The target, a sigma-70 family RNA polymerase sigma factor: MTDRNPRSAEPPPRPGEPADLPPDVPVEFAAFCELHRPRYLSYARVWLPERAEAAAAVQQAFAEIAVHWRELLGSSNPTAHAWQILRGTVAERTRHPVPAAPDRHPADDDLAILHYVVGLAAPEIADVIGTDTASVAGRLRRTMLREASGW

The starting design, a 94-residue minibinder: SEEKEEKREKLIKEFREVWNEVKSKGLSEEEIEKKIEKFLEELEKLDEEKLEKFLDKFEKYLEKVKSAKTPAERALAFARIMFFMSAPDEILNQ

The site is mostly helical. It includes the target's Arg45 to Pro49, a largely hydrophobic stretch from Ala112 to Gly119, and a mixed charged and nonpolar stretch from Arg141 to Trp151. The binder's fourth helix reaches all three. Every structure and binding outcome here is computed, and none comes from an assay.

Each mutant is built on, and compared with, the working design, meaning the best so far. Mutated residues are spelled out and belong to the binder; three-letter names denote target residues unless marked otherwise.

Problem 1. Methionine 82, in the fourth helix, rests against Tyr116. What follows from mutating it to tryptophan?

Solution. The mutation is predicted to be very damaging and is dropped. No reliable bound arrangement emerges, perhaps because the rigid indole cannot fit where a flexible chain does.

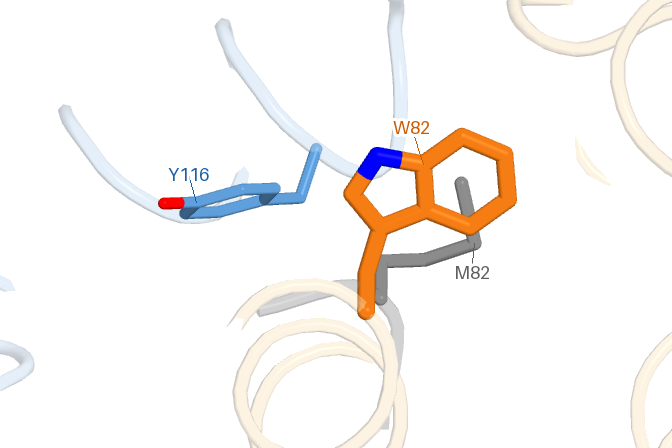
Methionine 82 to tryptophan beside Tyr116, with the old side chain gray, the new one orange and the target blue. Only one of the repeated predictions is pictured each time, with dashes for its possible hydrogen bonds; some don't hold up in repeat predictions, and the text doesn't count them.

Problem 2. In a binder loop, serine 24 grazes Arg45 and leucine 27 lies against Gly119. How do serine 24 to valine and leucine 27 to tyrosine fare together?

Solution. This mutant is a far better predicted binder and becomes the working design. Valine nestles against Arg45, Val46 and Val117. Tyrosine keeps Gly119, adds Tyr116 and hydrogen-bonds to the His115 backbone. The added burial and bonding plausibly outweigh a new approach between binder Arg80 and the like-charged Arg104, though neither mutation can be credited alone.

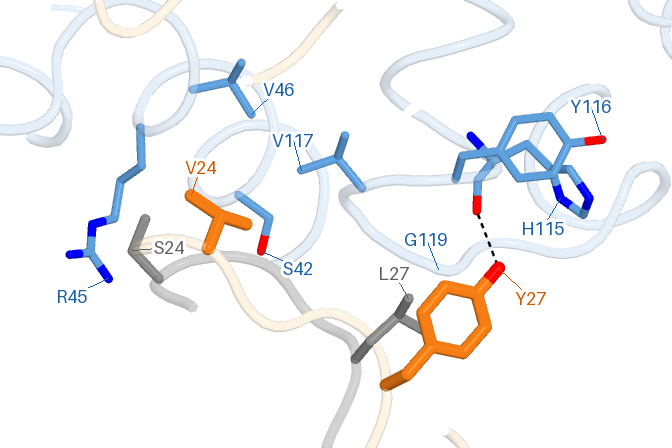
Serine 24 to valine and leucine 27 to tyrosine, with Arg45, Val46, His115, Tyr116, Val117 and Gly119.

Problem 3. Valine 24 contacts Arg45, Val46 and Val117, while glycine 26 hydrogen-bonds to Val117, backbone to backbone. What about valine 24 to serine with glycine 26 to serine?

Solution. The pair is predicted to weaken binding greatly and is discarded. Serine 24 only skims Val117. Serine 26 touches Val118 and bonds to its backbone, and binder Tyr27 bonds to the Tyr116 backbone, but these gains apparently cannot replace valine's packing, glycine's flexibility, or both.

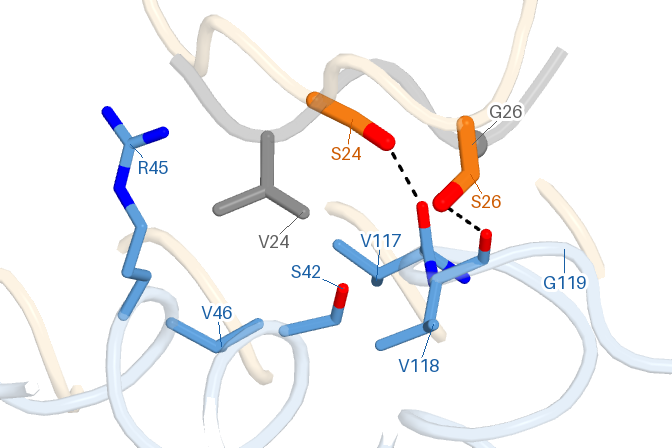
Valine 24 to serine and glycine 26 to serine, with Arg45, Val46, Val117 and Val118.

Problem 4. Given that backbone bond to Val117, what does glycine 26 to aspartate do alone?

Solution. It is far inferior by the score, so glycine stays. Aspartate finds no lasting contact, and binder Tyr27 leaves Gly119. The loop may need a backbone shape that glycine adopts most easily.

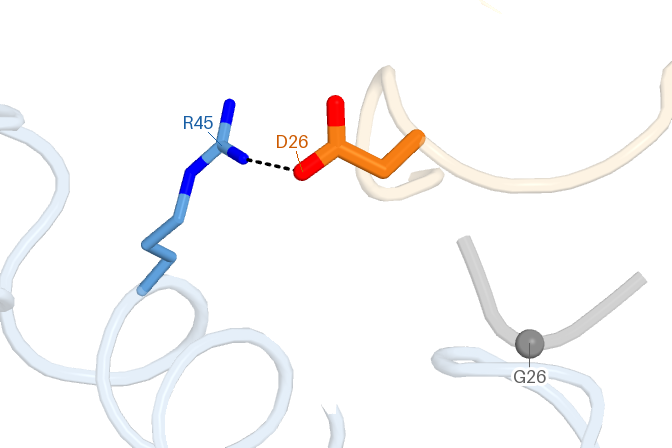
Glycine 26 to aspartate near Arg45, with the old binder overlaid on the new pose.

Problem 5. In the fourth helix, proline 71 meets Pro49 and methionine 82 meets Tyr116. What is the effect of proline 71 to serine plus methionine 82 to leucine?

Solution. The result is a much poorer predicted binder and is not kept. Both new residues retain those partners, while binder Leu76 loses Val98. The contacts scarcely explain so large a drop.

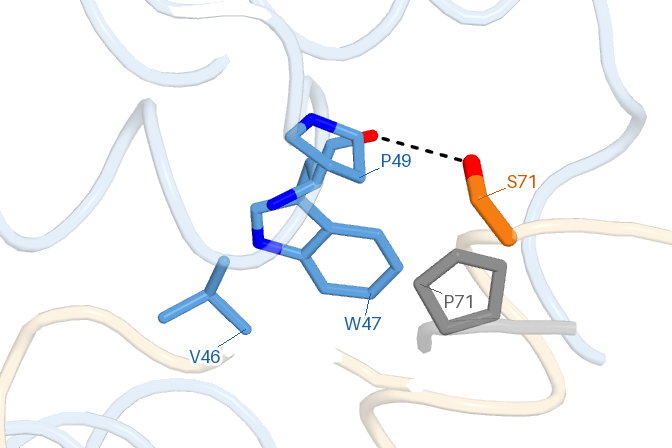
Proline 71 to serine, with Val46, Trp47 and Pro49.

Problem 6. Phenylalanine 83, in the same helix, presses on Tyr116 and Met144. How does mutating it to alanine turn out?

Solution. The mutation is predicted to strengthen binding and joins the working design. Alanine keeps only Tyr116, but binder Lys57 now hydrogen-bonds to the backbones of Glu147 and Ser149, and binder Tyr61 to that of Glu147. Removing the ring may let this target segment settle closer.

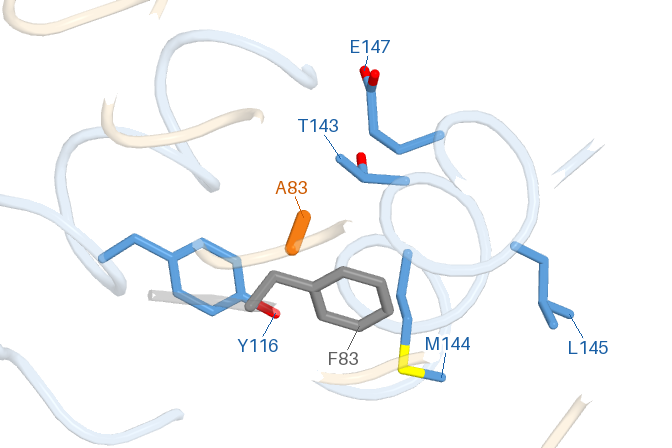
Phenylalanine 83 to alanine, with Tyr116, Met144 and Glu147.

Problem 7. Tyrosine 27 engages His115, Tyr116 and Gly119; arginine 80, in the fourth helix, forms salt bridges with Asp103 and Glu147. What comes of tyrosine 27 to leucine with arginine 80 to tyrosine?

Solution. The pair is predicted to be tolerated, without gain, and the working design stands. Leucine retains only Gly119. Tyrosine 80 hydrogen-bonds to Asp109 and lies against Ala112, Thr143 and Glu147. Binder Lys64 pairs with Glu147, while the backbone bonds from Problem 6 vanish. Gains and losses may cancel.

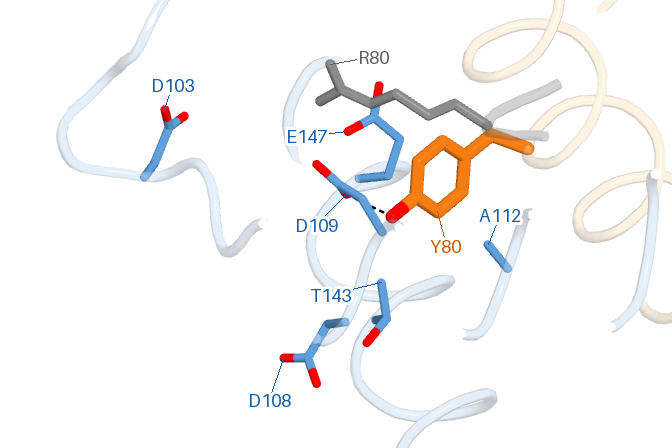
Arginine 80 to tyrosine, with Asp103, Asp109, Ala112, Thr143 and Glu147.

Problem 8. Arginine 80 bridges to Asp103 and Glu147; glutamate 90, in the fifth helix, pairs with Arg141 and touches Met144. How does arginine 80 to lysine with glutamate 90 to glutamine compare?

Solution. This mutant is inferior by the score and is set aside. Lysine still touches Glu147 and glutamine Met144, but the salt bridges at both positions disappear, which is the likely cost.

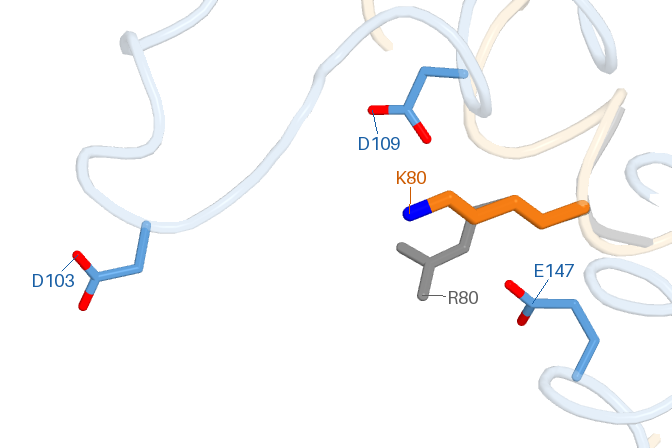
Arginine 80 to lysine, with Asp103, Asp109 and Glu147.

Problem 9. Proline 71 now only brushes Val46 and Pro49. What happens with proline 71 to valine?

Solution. Predicted binding is about unchanged, and proline stays. Valine sits against Pro49, binder Pro88 gains Met144 and binder Ile91 gains Leu145, while binder Leu76 loses Arg104. This looks like an even trade of packing.

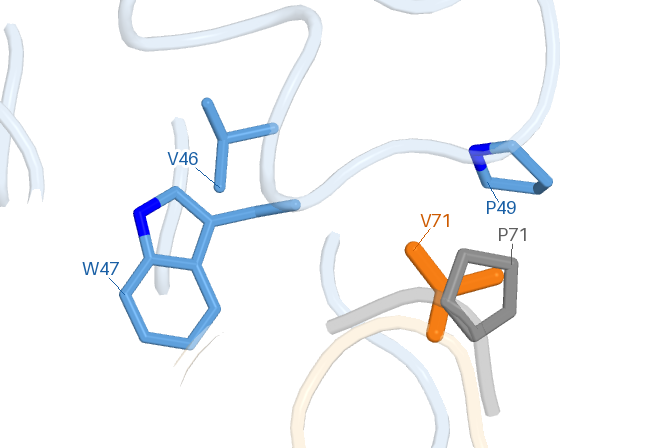
Proline 71 to valine, with Val46, Trp47 and Pro49.

Problem 10. Arginine 80 pairs with Asp103 and Glu147. What does mutating it to isoleucine do?

Solution. It is predicted to be very harmful and is rejected. Isoleucine touches Glu147 but forms no salt bridge, and binder Lys57 and Tyr61 lose their bonds to the target backbone. Despite some new packing nearby, a branched, nonpolar side chain probably suits these acidic surroundings poorly.

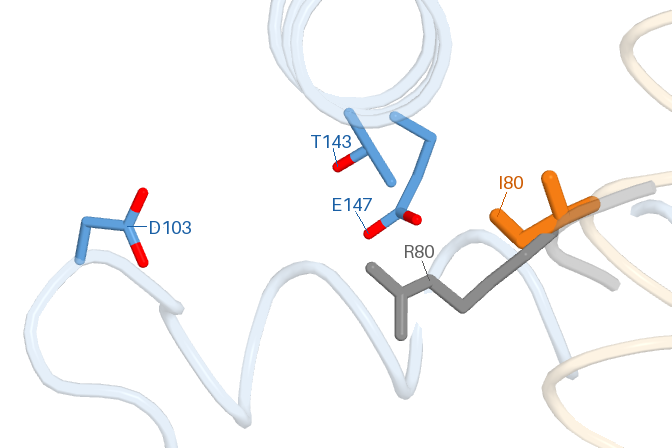
Arginine 80 to isoleucine, with Asp103, Thr143 and Glu147.

Problem 11. Lysine 23, in a loop, skims Arg45; isoleucine 91, in the fifth helix, contacts Ala148 and Trp151. What of lysine 23 to glutamate with isoleucine 91 to serine?

Solution. The pair is predicted to be harmless but is not adopted. Glutamate hardly reaches Arg45 or Pro49, serine has no stable partner, and binder Arg80 switches its salt bridging to Asp109. Position 23 seems too peripheral for its charge to matter much.

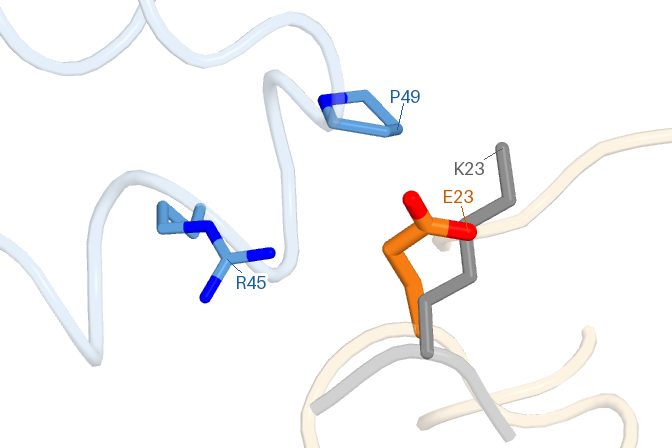
Lysine 23 to glutamate, with Arg45 and Pro49.

Problem 12. Phenylalanine 54, in the third helix, touches Trp151, and glutamate 90 meets Arg141 and Met144. How do phenylalanine 54 to leucine and glutamate 90 to glutamine fare?

Solution. The mutant is roughly level by the score, leaving the working design as it is. Leucine contacts Gly150 and Trp151, and binder Phe39, Glu42 and Leu43 also reach Trp151. Glutamine keeps Met144 alone, so the Arg141 bridge appears either dispensable or compensated.

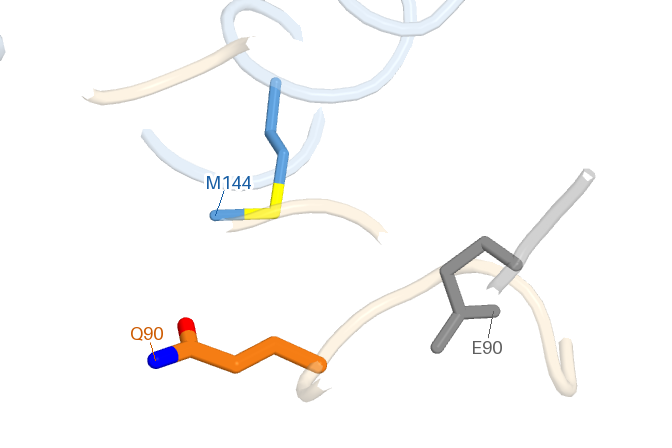
Glutamate 90 to glutamine near Met144, with the old binder overlaid on the new pose.

Problem 13. Valine 24 sits among Arg45, Val46 and Val117; leucine 46, in another loop, touches Trp151. What follows from valine 24 to proline with leucine 46 to glutamine?

Solution. Binding is predicted to weaken sharply, and neither is kept. Proline holds only Val117, and glutamine makes no lasting contact. Binder Gly26 loses its backbone bond and binder Tyr27 loses Gly119, suggesting that proline distorts the loop, although glutamine may contribute to the drop.

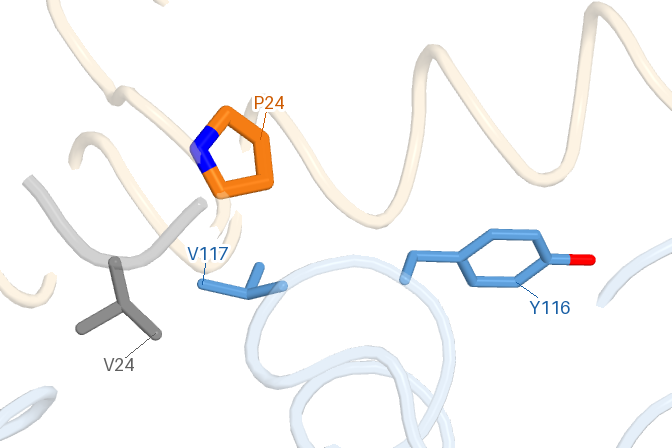
Valine 24 to proline near Tyr116 and Val117, with the old binder overlaid on the new pose.

Problem 14. Leucine 46 touches Trp151, and isoleucine 91 touches Ala148 and Trp151. What about leucine 46 to tyrosine with isoleucine 91 to methionine?

Solution. The pair is predicted to be tolerated, with no gain to carry forward. Tyrosine has no steady partner and methionine merely grazes Ala148, so the original contacts seem to contribute little here.

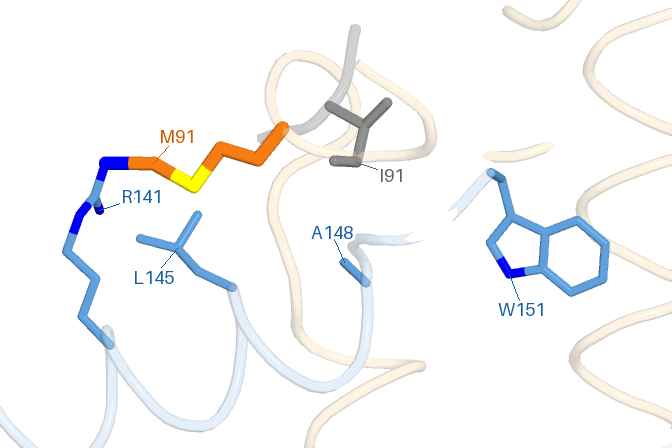
Isoleucine 91 to methionine, with Arg141, Leu145, Ala148 and Trp151.

Problem 15. Tyrosine 27 meets His115, Tyr116 and Gly119, and arginine 80 pairs with Asp103 and Glu147. How does tyrosine 27 to leucine with arginine 80 to glutamate compare?

Solution. This is a poorer predicted binder and is dropped. Leucine keeps only Gly119, and glutamate puts a negative charge against Glu147. Since the same leucine is tolerated in Problem 7, repulsion in place of salt bridges is a plausible cause.

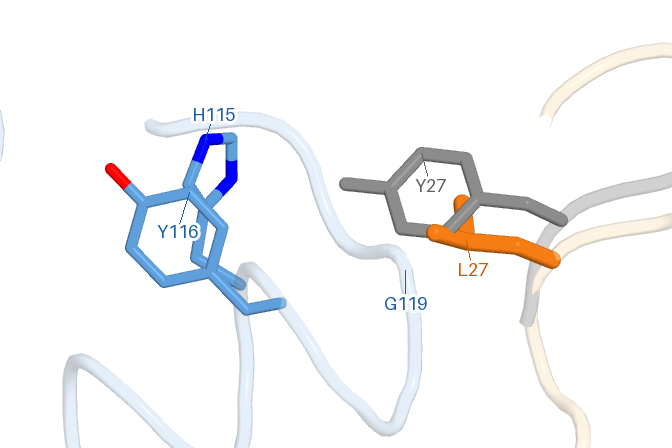
Tyrosine 27 to leucine, with His115, Tyr116 and Gly119.

Problem 16. In the fourth helix, alanine 75 lightly touches Val46, Ile113 and Val117, and alanine 83 rests on Tyr116. What comes of alanine 75 to leucine with alanine 83 to lysine?

Solution. The mutant is far inferior by the score, and both alanines stay. It cannot be placed on the target with confidence. Either larger side chain might crowd the interface.

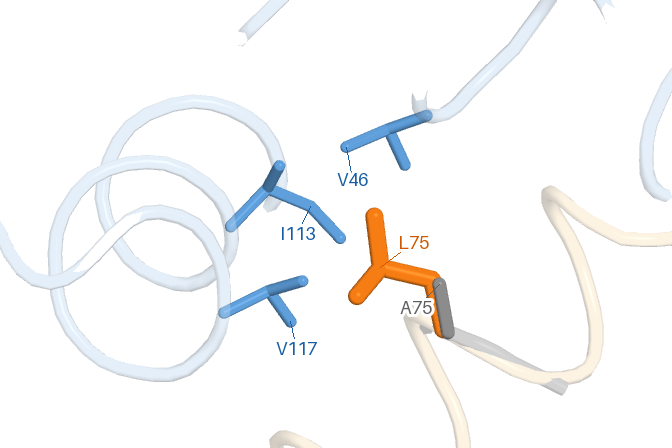
Alanine 75 to leucine near Val46, Ile113 and Val117, with the mutant overlaid on the earlier design's pose.

Problem 17. Arginine 80 bridges to Asp103 and Glu147, while serine 86, further along the helix, brushes Tyr116 and Met144. What is the effect of arginine 80 to tyrosine with serine 86 to glutamate?

Solution. The pair is predicted to be advantageous and enters the working design. Tyrosine again bonds to Asp109 and lies against Ala112, Thr143 and Glu147, with binder Lys64 taking over the Glu147 bridge as the backbone bonds from Problem 6 go. Glutamate 86 touches Tyr116 and hydrogen-bonds to it. Both may help by combining packing with polar bonding, but neither is tested alone.

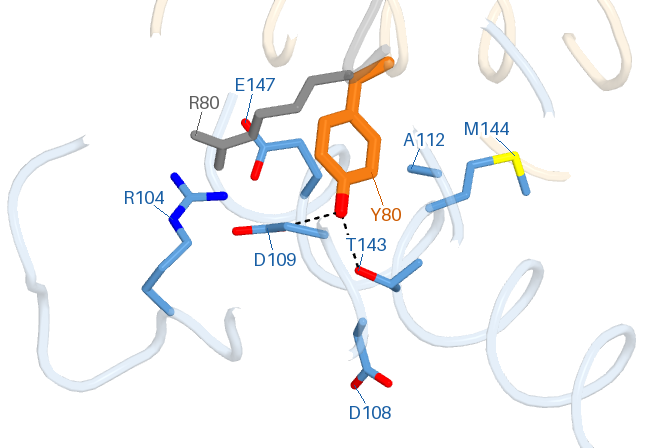
Arginine 80 to tyrosine, with Asp109, Ala112, Thr143 and Glu147.

Problem 18. Phenylalanine 84, in the fourth helix, covers Met144, Glu147 and Ala148; isoleucine 91 now contacts Met144 and Ala148. How do phenylalanine 84 to leucine and isoleucine 91 to histidine fare?

Solution. Together they are predicted to be very damaging and are rejected. Leucine loses steady contact, histidine keeps only Met144, and the bridge from binder Lys64 to Glu147 breaks. Position 91 tolerates change in earlier mutants, so losing the aromatic ring is the likelier cause.

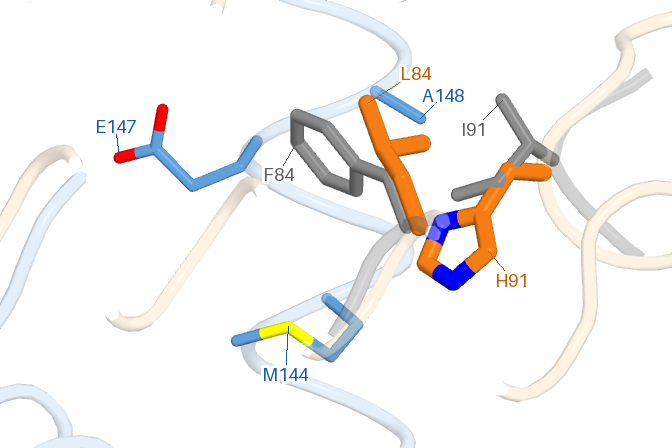
Phenylalanine 84 to leucine and isoleucine 91 to histidine, with Met144, Glu147 and Ala148.

The best design overall is the mutant of Problem 17, a far better predicted binder than the start, with a confidently modelled interface. It carries serine 24 to valine, leucine 27 to tyrosine, arginine 80 to tyrosine, phenylalanine 83 to alanine and serine 86 to glutamate.

Its sequence: SEEKEEKREKLIKEFREVWNEVKVKGYSEEEIEKKIEKFLEELEKLDEEKLEKFLDKFEKYLEKVKSAKTPAERALAFAYIMAFMEAPDEILNQ

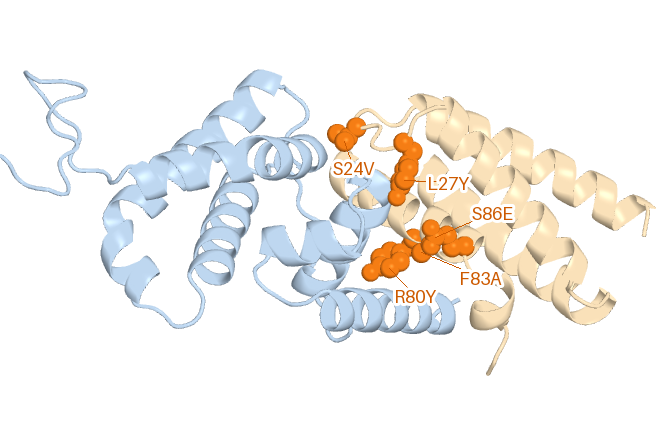
The final complex, with the target pale blue, the binder pale orange and side chains that differ from the start as orange spheres.

The predictions favor a binder loop that grips the target around Val117, with a compact hydrophobic valine at 24, glycine at 26 and a hydrogen-bonding tyrosine at 27. On the binder's fourth helix, they favor flexible methionine 82, small alanine 83 and polar glutamate 86 around Tyr116, and aromatic phenylalanine 84 against Met144 and Ala148. Position 80 does best with a long side chain that bonds to the target's acidic residues, such as tyrosine or arginine. Binder positions 23, 54, 90 and 91 appear more forgiving.

The predictions disfavor tryptophan at 82, aspartate at 26 and isoleucine at 80. Less certainly, because the evidence comes from paired mutations, they also disfavor serine or proline at 24, lysine or glutamate at 80, added bulk at 75 and 83, and loss of the ring at 84.